Client: What is the target, and where is its site?

Consultant: It is a phage protein, possibly a single domain, from unclassified Caudoviricetes. The site is mostly helical, with adjoining loops and strands.

Client: Here are the sequences.

Target: MTKQQLVTKWENLIKAETGETVKCSLNGEDKLNVKCSELGQFFINGFFAVYGKKCEFVTGGLVVELD

Starting antibody Fv: VH: QVQLVQSGAEVKKPGSSVKVSCKASGGSISNLFLGWVRQAPGQGLEWVGSVFAKSNVANYARKFQGRVTITADKSSNIAYMELTSLRFEDTAVYYCARLGYREYSDGSFLFRFAFDVWGQGTTVTVSS VL: QSALTQPPSASGSPGQSVTISCTGTYNDTGKINFVSWYQQHAGKVPKLMIFEASKRPSGVPDRFSGSKSGNTASLTVSGLQAEDEADYYCSSLRFRGYAIVFGGGTKLTVL

Consultant: All structures and binding changes here are computed, not measured in the lab. Antibody residues carry HC or LC, for heavy or light chain, and are numbered sequentially along each chain; unlabelled residues are the target's. Each step modifies the parent, the best design up to then.

Client: Does HC Phe52Trp + HC Phe111Met + LC Phe34Trp + LC Tyr98Ser tend to improve or spoil binding?

Consultant: It is predicted to spoil it badly, leaving no reliable pose. In the parent, both HC phenylalanines meet Phe42 and LC Phe34 covers Gly46. LC Tyr98, in CDR3, lies against Thr18, Leu39, Gly40 and Phe43 and hydrogen-bonds to Glu20. Serine is probably too short for that, though simultaneous swaps share the blame.

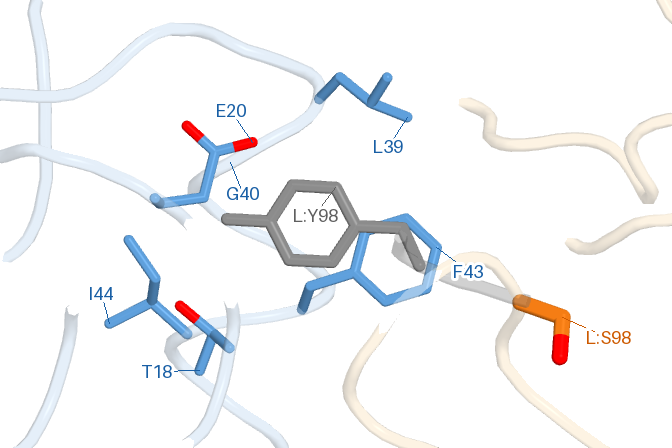
LC Tyr98Ser near Thr18, Glu20, Leu39 and Phe43, with the old side chain gray, the new orange and the target blue. Throughout, dashed lines are the polar contacts of just the one model drawn; the text goes by what most predictions agree on, which may be fewer bonds.

Client: Is HC Phe33Trp + HC Leu110Thr + LC Phe95Gln + LC Gly97His an upgrade?

Consultant: No, a large predicted downgrade, with no dependable placement. Originally HC Phe33 touches Phe42, HC Leu110 meets Asn45 and Ala49, and LC Gly97 pairs backbones with Thr18. LC Phe95 nestles among Thr18, Gly46, Phe47 and Val50, largely nonpolar surroundings that may suit glutamine poorly.

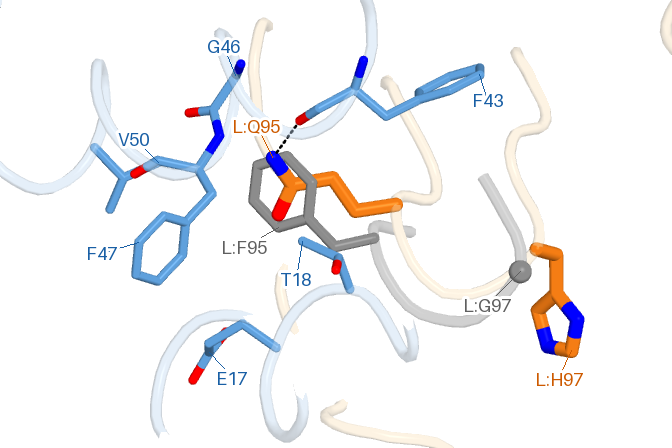
LC Phe95Gln + LC Gly97His near Thr18, Gly46, Phe47 and Val50.

Client: Your verdict on HC Ser55Lys + HC Ser108Thr + LC Asn33Tyr + LC Leu93Val: tighter, looser or the same?

Consultant: Tighter, by prediction, so this becomes the parent. LC Asn33 only grazed Val50; the longer tyrosine rests against it and hydrogen-bonds to Glu17. HC Thr108 engages Lys54 and Cys55, where serine just brushed Cys55. LC Val93 keeps Phe43, and HC Lys55 has no lasting contact. Elsewhere, HC Phe109 pairs backbones with Cys55 and LC Phe95 gains Phe43. The added contacts plausibly outweigh HC Asp106 approaching the like-charged Glu65.

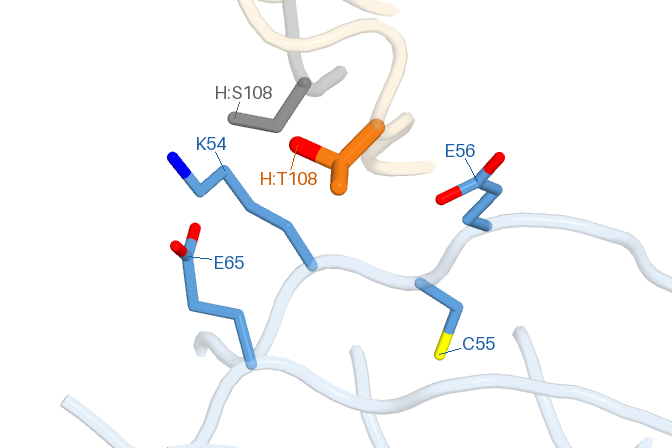
HC Ser108Thr near Lys54 and Cys55, with the old binder overlaid on the new pose.

Client: Does HC Phe33Tyr + HC Asn59Thr + HC Tyr104Ile + LC Lys31Asn help or hurt?

Consultant: It is expected to hurt. HC Tyr33 adds Phe43 to its Phe42 contact, but HC Thr59 retains Leu39 while losing Phe42, and HC Ile104 lets go of Lys54. Neutral LC Asn31 forfeits the salt bridge to Glu17, a likely cost.

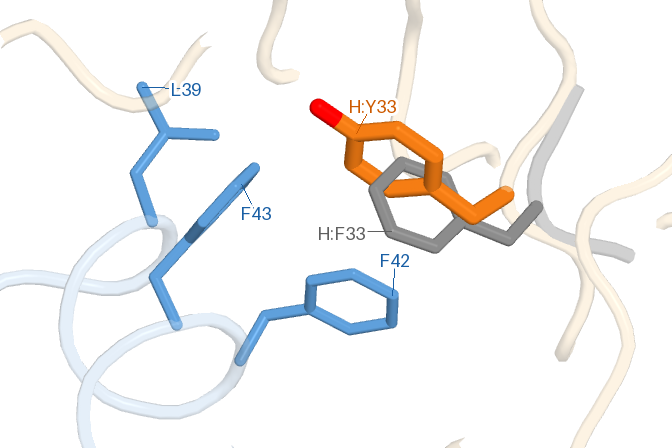
HC Phe33Tyr near Phe42 and Phe43, with the old binder overlaid on the new pose.

Client: Would HC Val57Ser + HC Asn59Tyr + HC Leu99Val + LC Ile100Gly be an upgrade?

Consultant: No, a steep computed downgrade, and the pose is uncertain. In the parent, HC Val57 touches Phe57, HC Asn59 meets Leu39, and HC Asn59, HC Leu99 and LC Ile100 all contact Phe42. Shrinking the aliphatic side chains may strip cover from these target rings.

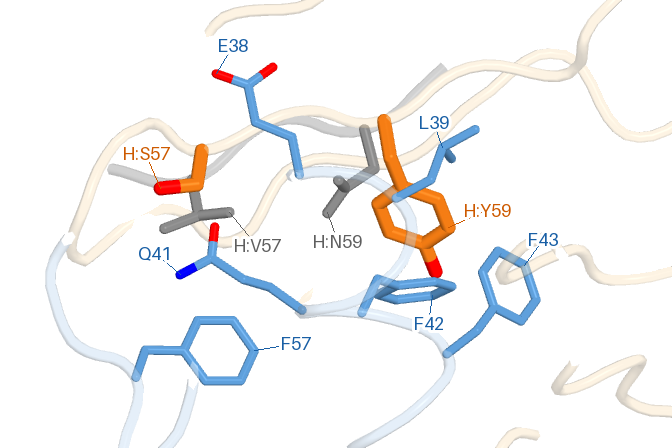
HC Asn59Tyr + HC Val57Ser near Leu39, Phe42 and Phe57, overlaid on the earlier pose.

Client: Tighter or looser with HC Tyr101Lys + HC Phe109Ile + HC Arg112Thr + LC Ala99Thr?

Consultant: Tighter in the prediction, making this the new parent. In HC CDR3, the backbone hydrogen bond at position 109 moves from Cys55 to Asn45. HC positions 101 and 112 have no stable contact before or after, and LC position 99 still skims Phe43. HC Phe52 regains Phe42, while HC Leu99 loses it and HC Thr108 releases Lys54 and Cys55. These contacts do not clearly explain the gain.

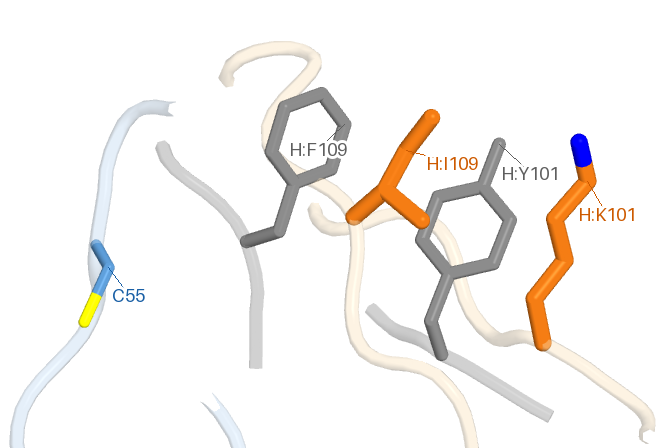
HC Phe109Ile + HC Tyr101Lys, with the target's Cys55.

Client: Does HC Phe33Ile + HC Leu110Phe + LC Tyr33Glu + LC Phe34Ser improve or spoil binding?

Consultant: It spoils predicted binding severely. The HC replacements keep Phe42 and Ala49, respectively. In LC CDR1, however, Ser34 leaves Gly46, and Glu33 keeps Val50 but loses the hydrogen bond to Glu17, which its negative charge may repel.

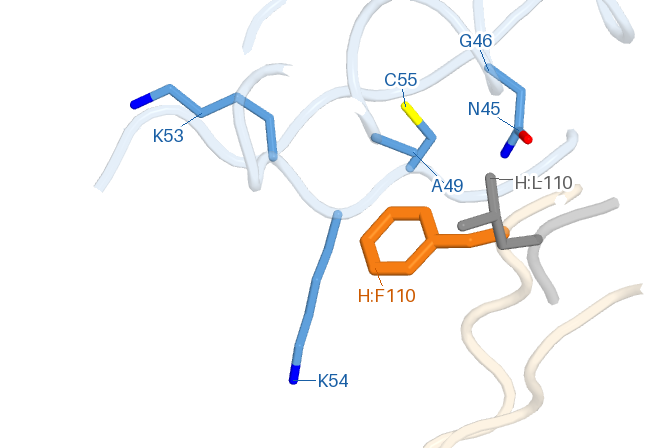
HC Leu110Phe near Asn45, Gly46 and Ala49.

Client: Is HC Lys55Ile + HC Tyr104Phe + HC Phe113Tyr + LC Phe34Leu an upgrade?

Consultant: No, a major predicted downgrade, which the contacts fail to explain. HC Ile55 settles against Glu38, HC Phe104 keeps Lys54, and LC Leu34 adds Val50 to Gly46. HC Tyr113 keeps Phe43 and adds hydrogen bonds to the Phe42 and Gly46 backbones. Burying a hydroxyl can cost more than its bonds return, but that is conjecture here.

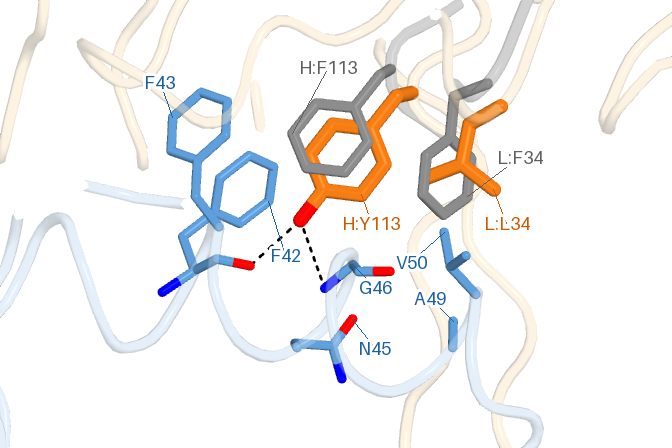
HC Phe113Tyr + LC Phe34Leu near Phe42, Phe43, Gly46 and Val50.

Client: What is the verdict on HC Val57His + HC Leu110Phe + HC Phe113Ser + LC Tyr33Trp?

Consultant: Far looser, as modelled, with no trustworthy pose. The swaps enlarge HC Val57, beside Glu38 and Leu39, and HC Leu110, beside Ala49. They also remove HC Phe113's ring from Phe43 and LC Tyr33's hydroxyl, so crowding and lost contacts could both contribute.

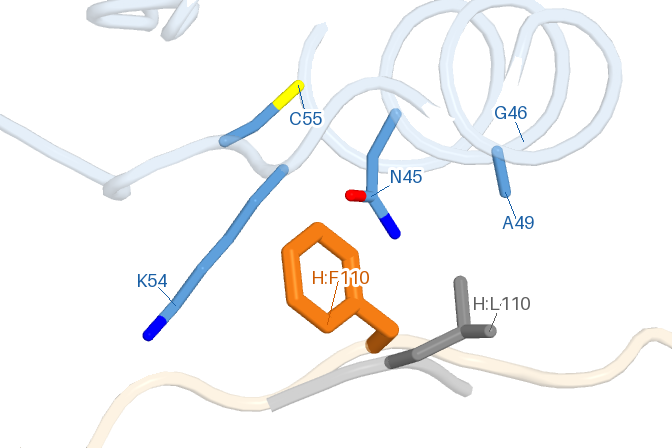
HC Leu110Phe near Asn45, Ala49 and Lys54.

Client: Does HC Tyr104Leu + LC Lys31Ser + LC Phe95Tyr + LC Arg96Lys tend to help or harm?

Consultant: The prediction is considerable harm. HC Leu104 loses Lys54 and LC Ser31 loses the Glu17 salt bridge. LC Tyr95 hydrogen-bonds to Phe47's backbone but gives up Gly46 and Val50, suggesting even a hydroxyl disturbs the fit. LC Lys96 keeps the backbone pairing with Glu17 but lacks arginine's bond to Ala16.

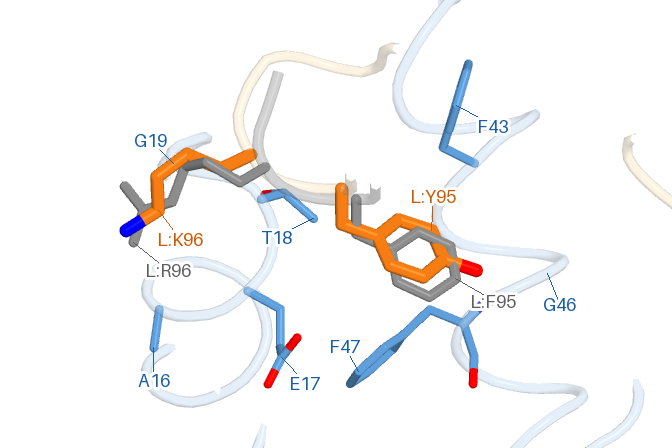
LC Phe95Tyr + LC Arg96Lys near Ala16, Glu17, Gly46 and Phe47.

Client: Is HC Phe52Tyr + LC Phe34Leu + LC Tyr98Arg + LC Thr99Ser an upgrade?

Consultant: No, a computed downgrade. HC Tyr52 loses Phe42, LC Leu34 again adds Val50, and LC Ser99 still skims Phe43. LC Arg98 forms a salt bridge with Glu20, hydrogen-bonds to Ser37 and retains Leu39 and Phe43, but drops Thr18 and Gly40. Its long chain may partly substitute for the ring.

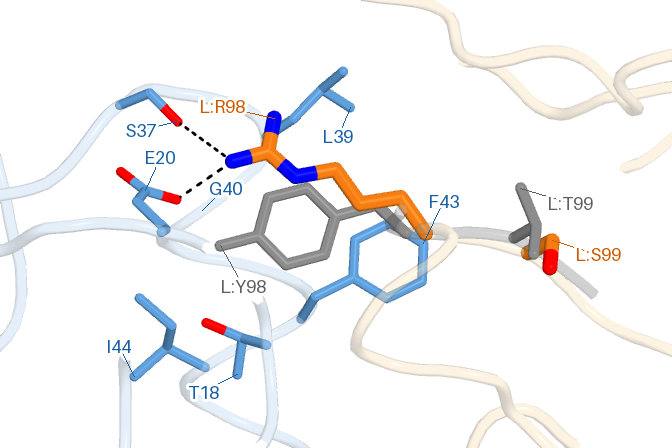
LC Tyr98Arg + LC Thr99Ser near Glu20, Ser37, Leu39 and Phe43.

Client: Tighter, looser or unchanged for LC Lys31Asn + LC Phe95Val + LC Tyr98Lys + LC Thr99Ile?

Consultant: Much looser by prediction, without a credible pose. The charge facing Glu17 goes, along with both LC CDR3 rings that flank Thr18 and Phe43. Valine is nonpolar, but probably too small to span from Thr18 to Val50.

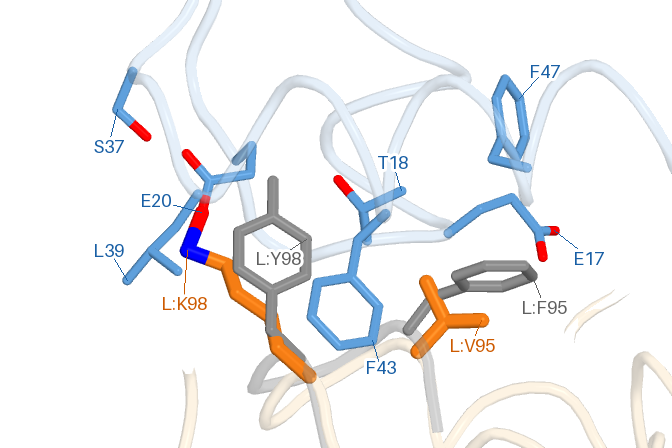
LC Tyr98Lys + LC Phe95Val near Thr18, Glu20, Phe43 and Phe47.

Client: Does HC Phe33Trp + HC Ile109Thr + LC Arg96Asn + LC Tyr98Gln improve things or spoil them?

Consultant: It is expected to spoil them greatly. HC Trp33 shifts from Phe42 to Phe43, while HC Thr109 keeps the backbone bond to Asn45. LC Asn96 holds Glu17 but loses Ala16. LC Gln98 preserves Glu20 and Phe43 yet abandons Thr18, Leu39 and Gly40, suggesting that tyrosine supplies more than a hydrogen bond.

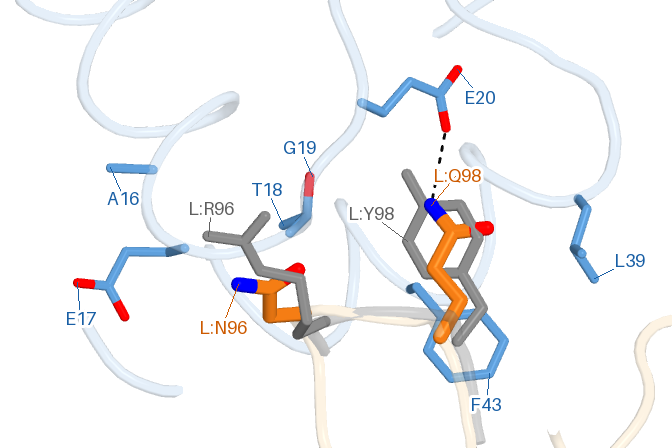
LC Tyr98Gln + LC Arg96Asn near Ala16, Glu17, Glu20 and Phe43.

Client: Would HC Ala58Gly + HC Tyr104Leu + LC Lys31His + LC Thr99Pro be an upgrade?

Consultant: No, a sharp predicted downgrade with an unresolved pose. The ring against Lys54 is gone, and mostly neutral histidine is a doubtful partner for Glu17. HC Ala58 and LC Thr99 only graze Leu39 and Phe43, but glycine and proline could reshape their loops.

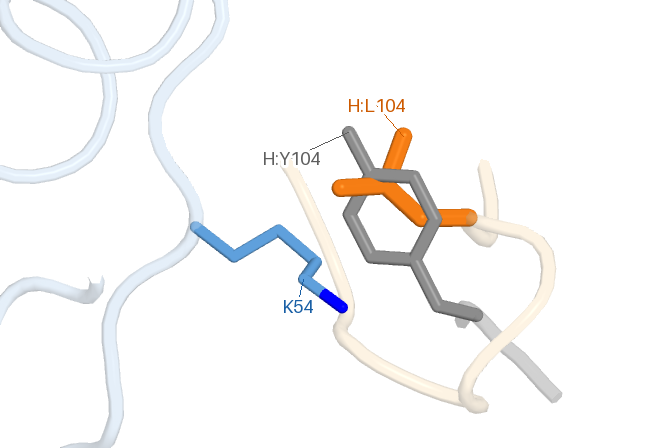
HC Tyr104Leu beside the target's Lys54.

Client: Your verdict on HC Tyr104Asn + HC Asp106Lys + HC Ile109Val + LC Tyr33Arg?

Consultant: Far looser, as computed. HC Asn104 hardly reaches Lys54, HC Lys106 brings a like charge against it, and HC Val109 keeps the Asn45 bond. LC Arg33 retains Val50 but loses Glu17 despite its opposite charge, and LC Phe95 slips off Thr18 and Val50. Geometry may matter more than charge at LC position 33.

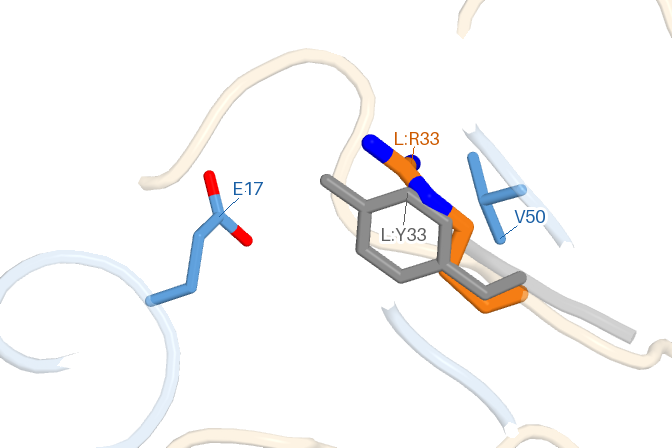
LC Tyr33Arg near Glu17 and Val50.

Client: Does HC Phe33Tyr + HC Phe111Lys + LC Phe95His + LC Thr99Gly help or hurt binding?

Consultant: It is predicted to hurt heavily, and no convincing pose emerges. Two rings touching Phe42 become more polar or charged, as does the ring beside Phe47. Those hydrophobic surfaces probably offer little compensation for shedding water.

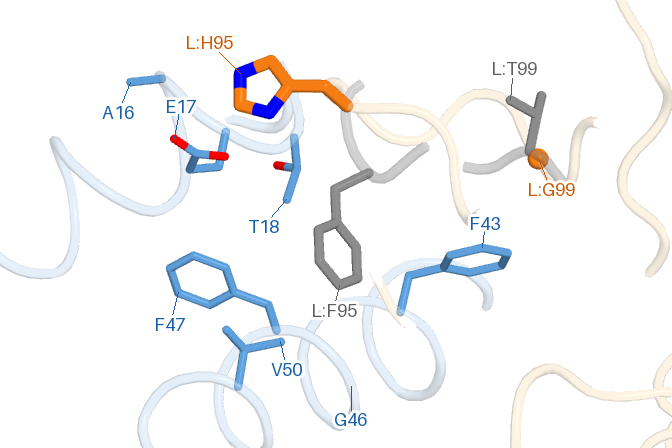
LC Phe95His + LC Thr99Gly near Phe43, Phe47 and Val50, overlaid on the earlier pose.

Client: Is HC Leu110Phe + HC Phe113Gly + LC Phe95Lys + LC Tyr98Lys an upgrade?

Consultant: No, a large modelled downgrade, with no settled placement. Three rings that meet Phe43 disappear, and lysine would likely bury charge there. Extra bulk beside Ala49 evidently does not rescue the prediction.

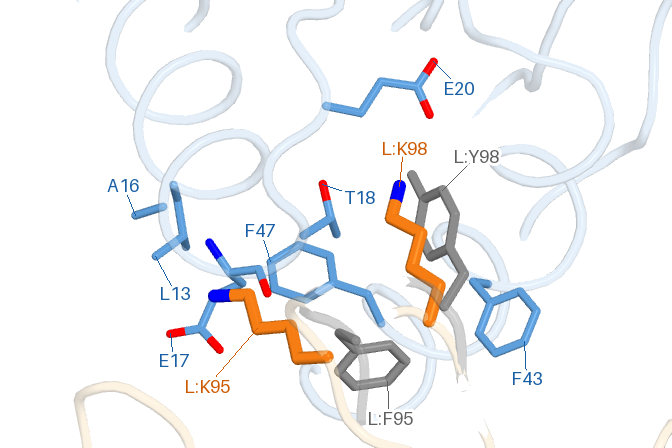
LC Tyr98Lys + LC Phe95Lys near Thr18, Glu20, Phe43 and Phe47, overlaid on the earlier pose.

Client: Tighter or looser with HC Tyr104His + HC Ile109Phe + HC Leu110Ile + LC Tyr98Gln?

Consultant: Much looser, by prediction. HC His104 keeps Lys54 and HC Ile110 keeps Ala49, while HC Phe109 trades the Asn45 bond for contact with Phe57. LC Gln98 again holds Glu20 and Phe43 but sheds Thr18, Leu39 and Gly40, a plausible part of the loss.

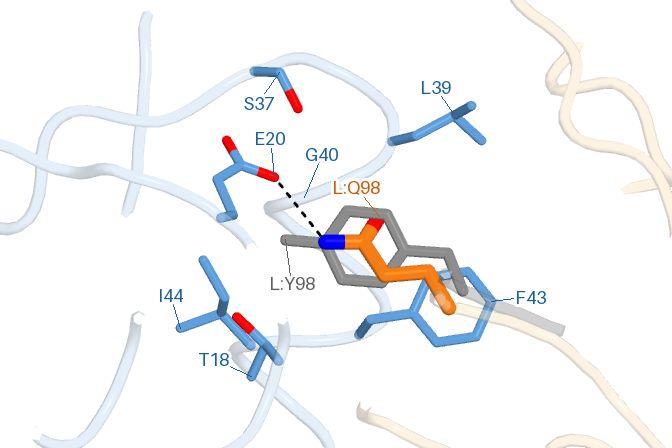
LC Tyr98Gln near Thr18, Glu20, Leu39 and Phe43.

Client: Which design is best overall?

Consultant: The one carrying HC Ser55Lys + HC Tyr101Lys + HC Ser108Thr + HC Phe109Ile + HC Arg112Thr + LC Asn33Tyr + LC Leu93Val + LC Ala99Thr. It has a confidently predicted interface and far better computed binding than the start.

Final sequence: VH: QVQLVQSGAEVKKPGSSVKVSCKASGGSISNLFLGWVRQAPGQGLEWVGSVFAKKNVANYARKFQGRVTITADKSSNIAYMELTSLRFEDTAVYYCARLGKREYSDGTILFTFAFDVWGQGTTVTVSS VL: QSALTQPPSASGSPGQSVTISCTGTYNDTGKIYFVSWYQQHAGKVPKLMIFEASKRPSGVPDRFSGSKSGNTASLTVSGLQAEDEADYYCSSVRFRGYTIVFGGGTKLTVL

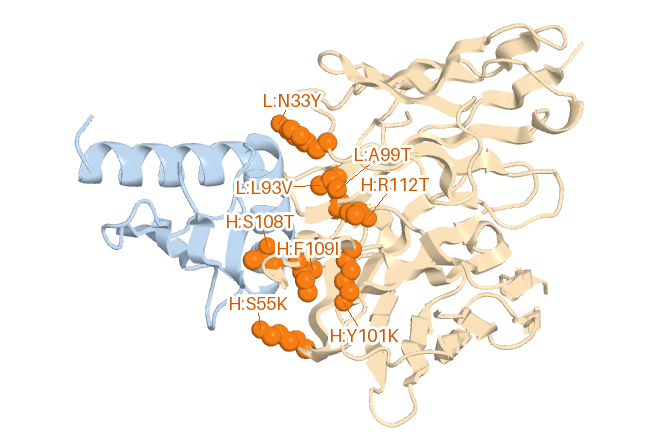
The final complex, target pale blue and binder pale orange, with side chains changed from the start as orange spheres.

Client: So what does this target want?

Consultant: No swap is isolated, so these are inferences. The predictions favor nonpolar cover for the helical face: HC Phe33, HC Phe52 and HC Phe111 on Phe42, HC Phe113 and LC Val93 on Phe43, LC Phe34 on Gly46, and HC Leu110 on Ala49. They favor LC Phe95 spanning Thr18 to Val50, and LC Tyr98 combining broad packing with a bond to Glu20.

Around that core, they favor positive LC Lys31 and hydrogen-bonding LC Tyr33 at Glu17, LC Arg96 at Ala16's backbone, and HC Tyr104 against Lys54. They disfavor shrinking, enlarging or charging the core rings, adding hydroxyls to those phenylalanines, and removing the salt bridge, even when new contacts appear in exchange.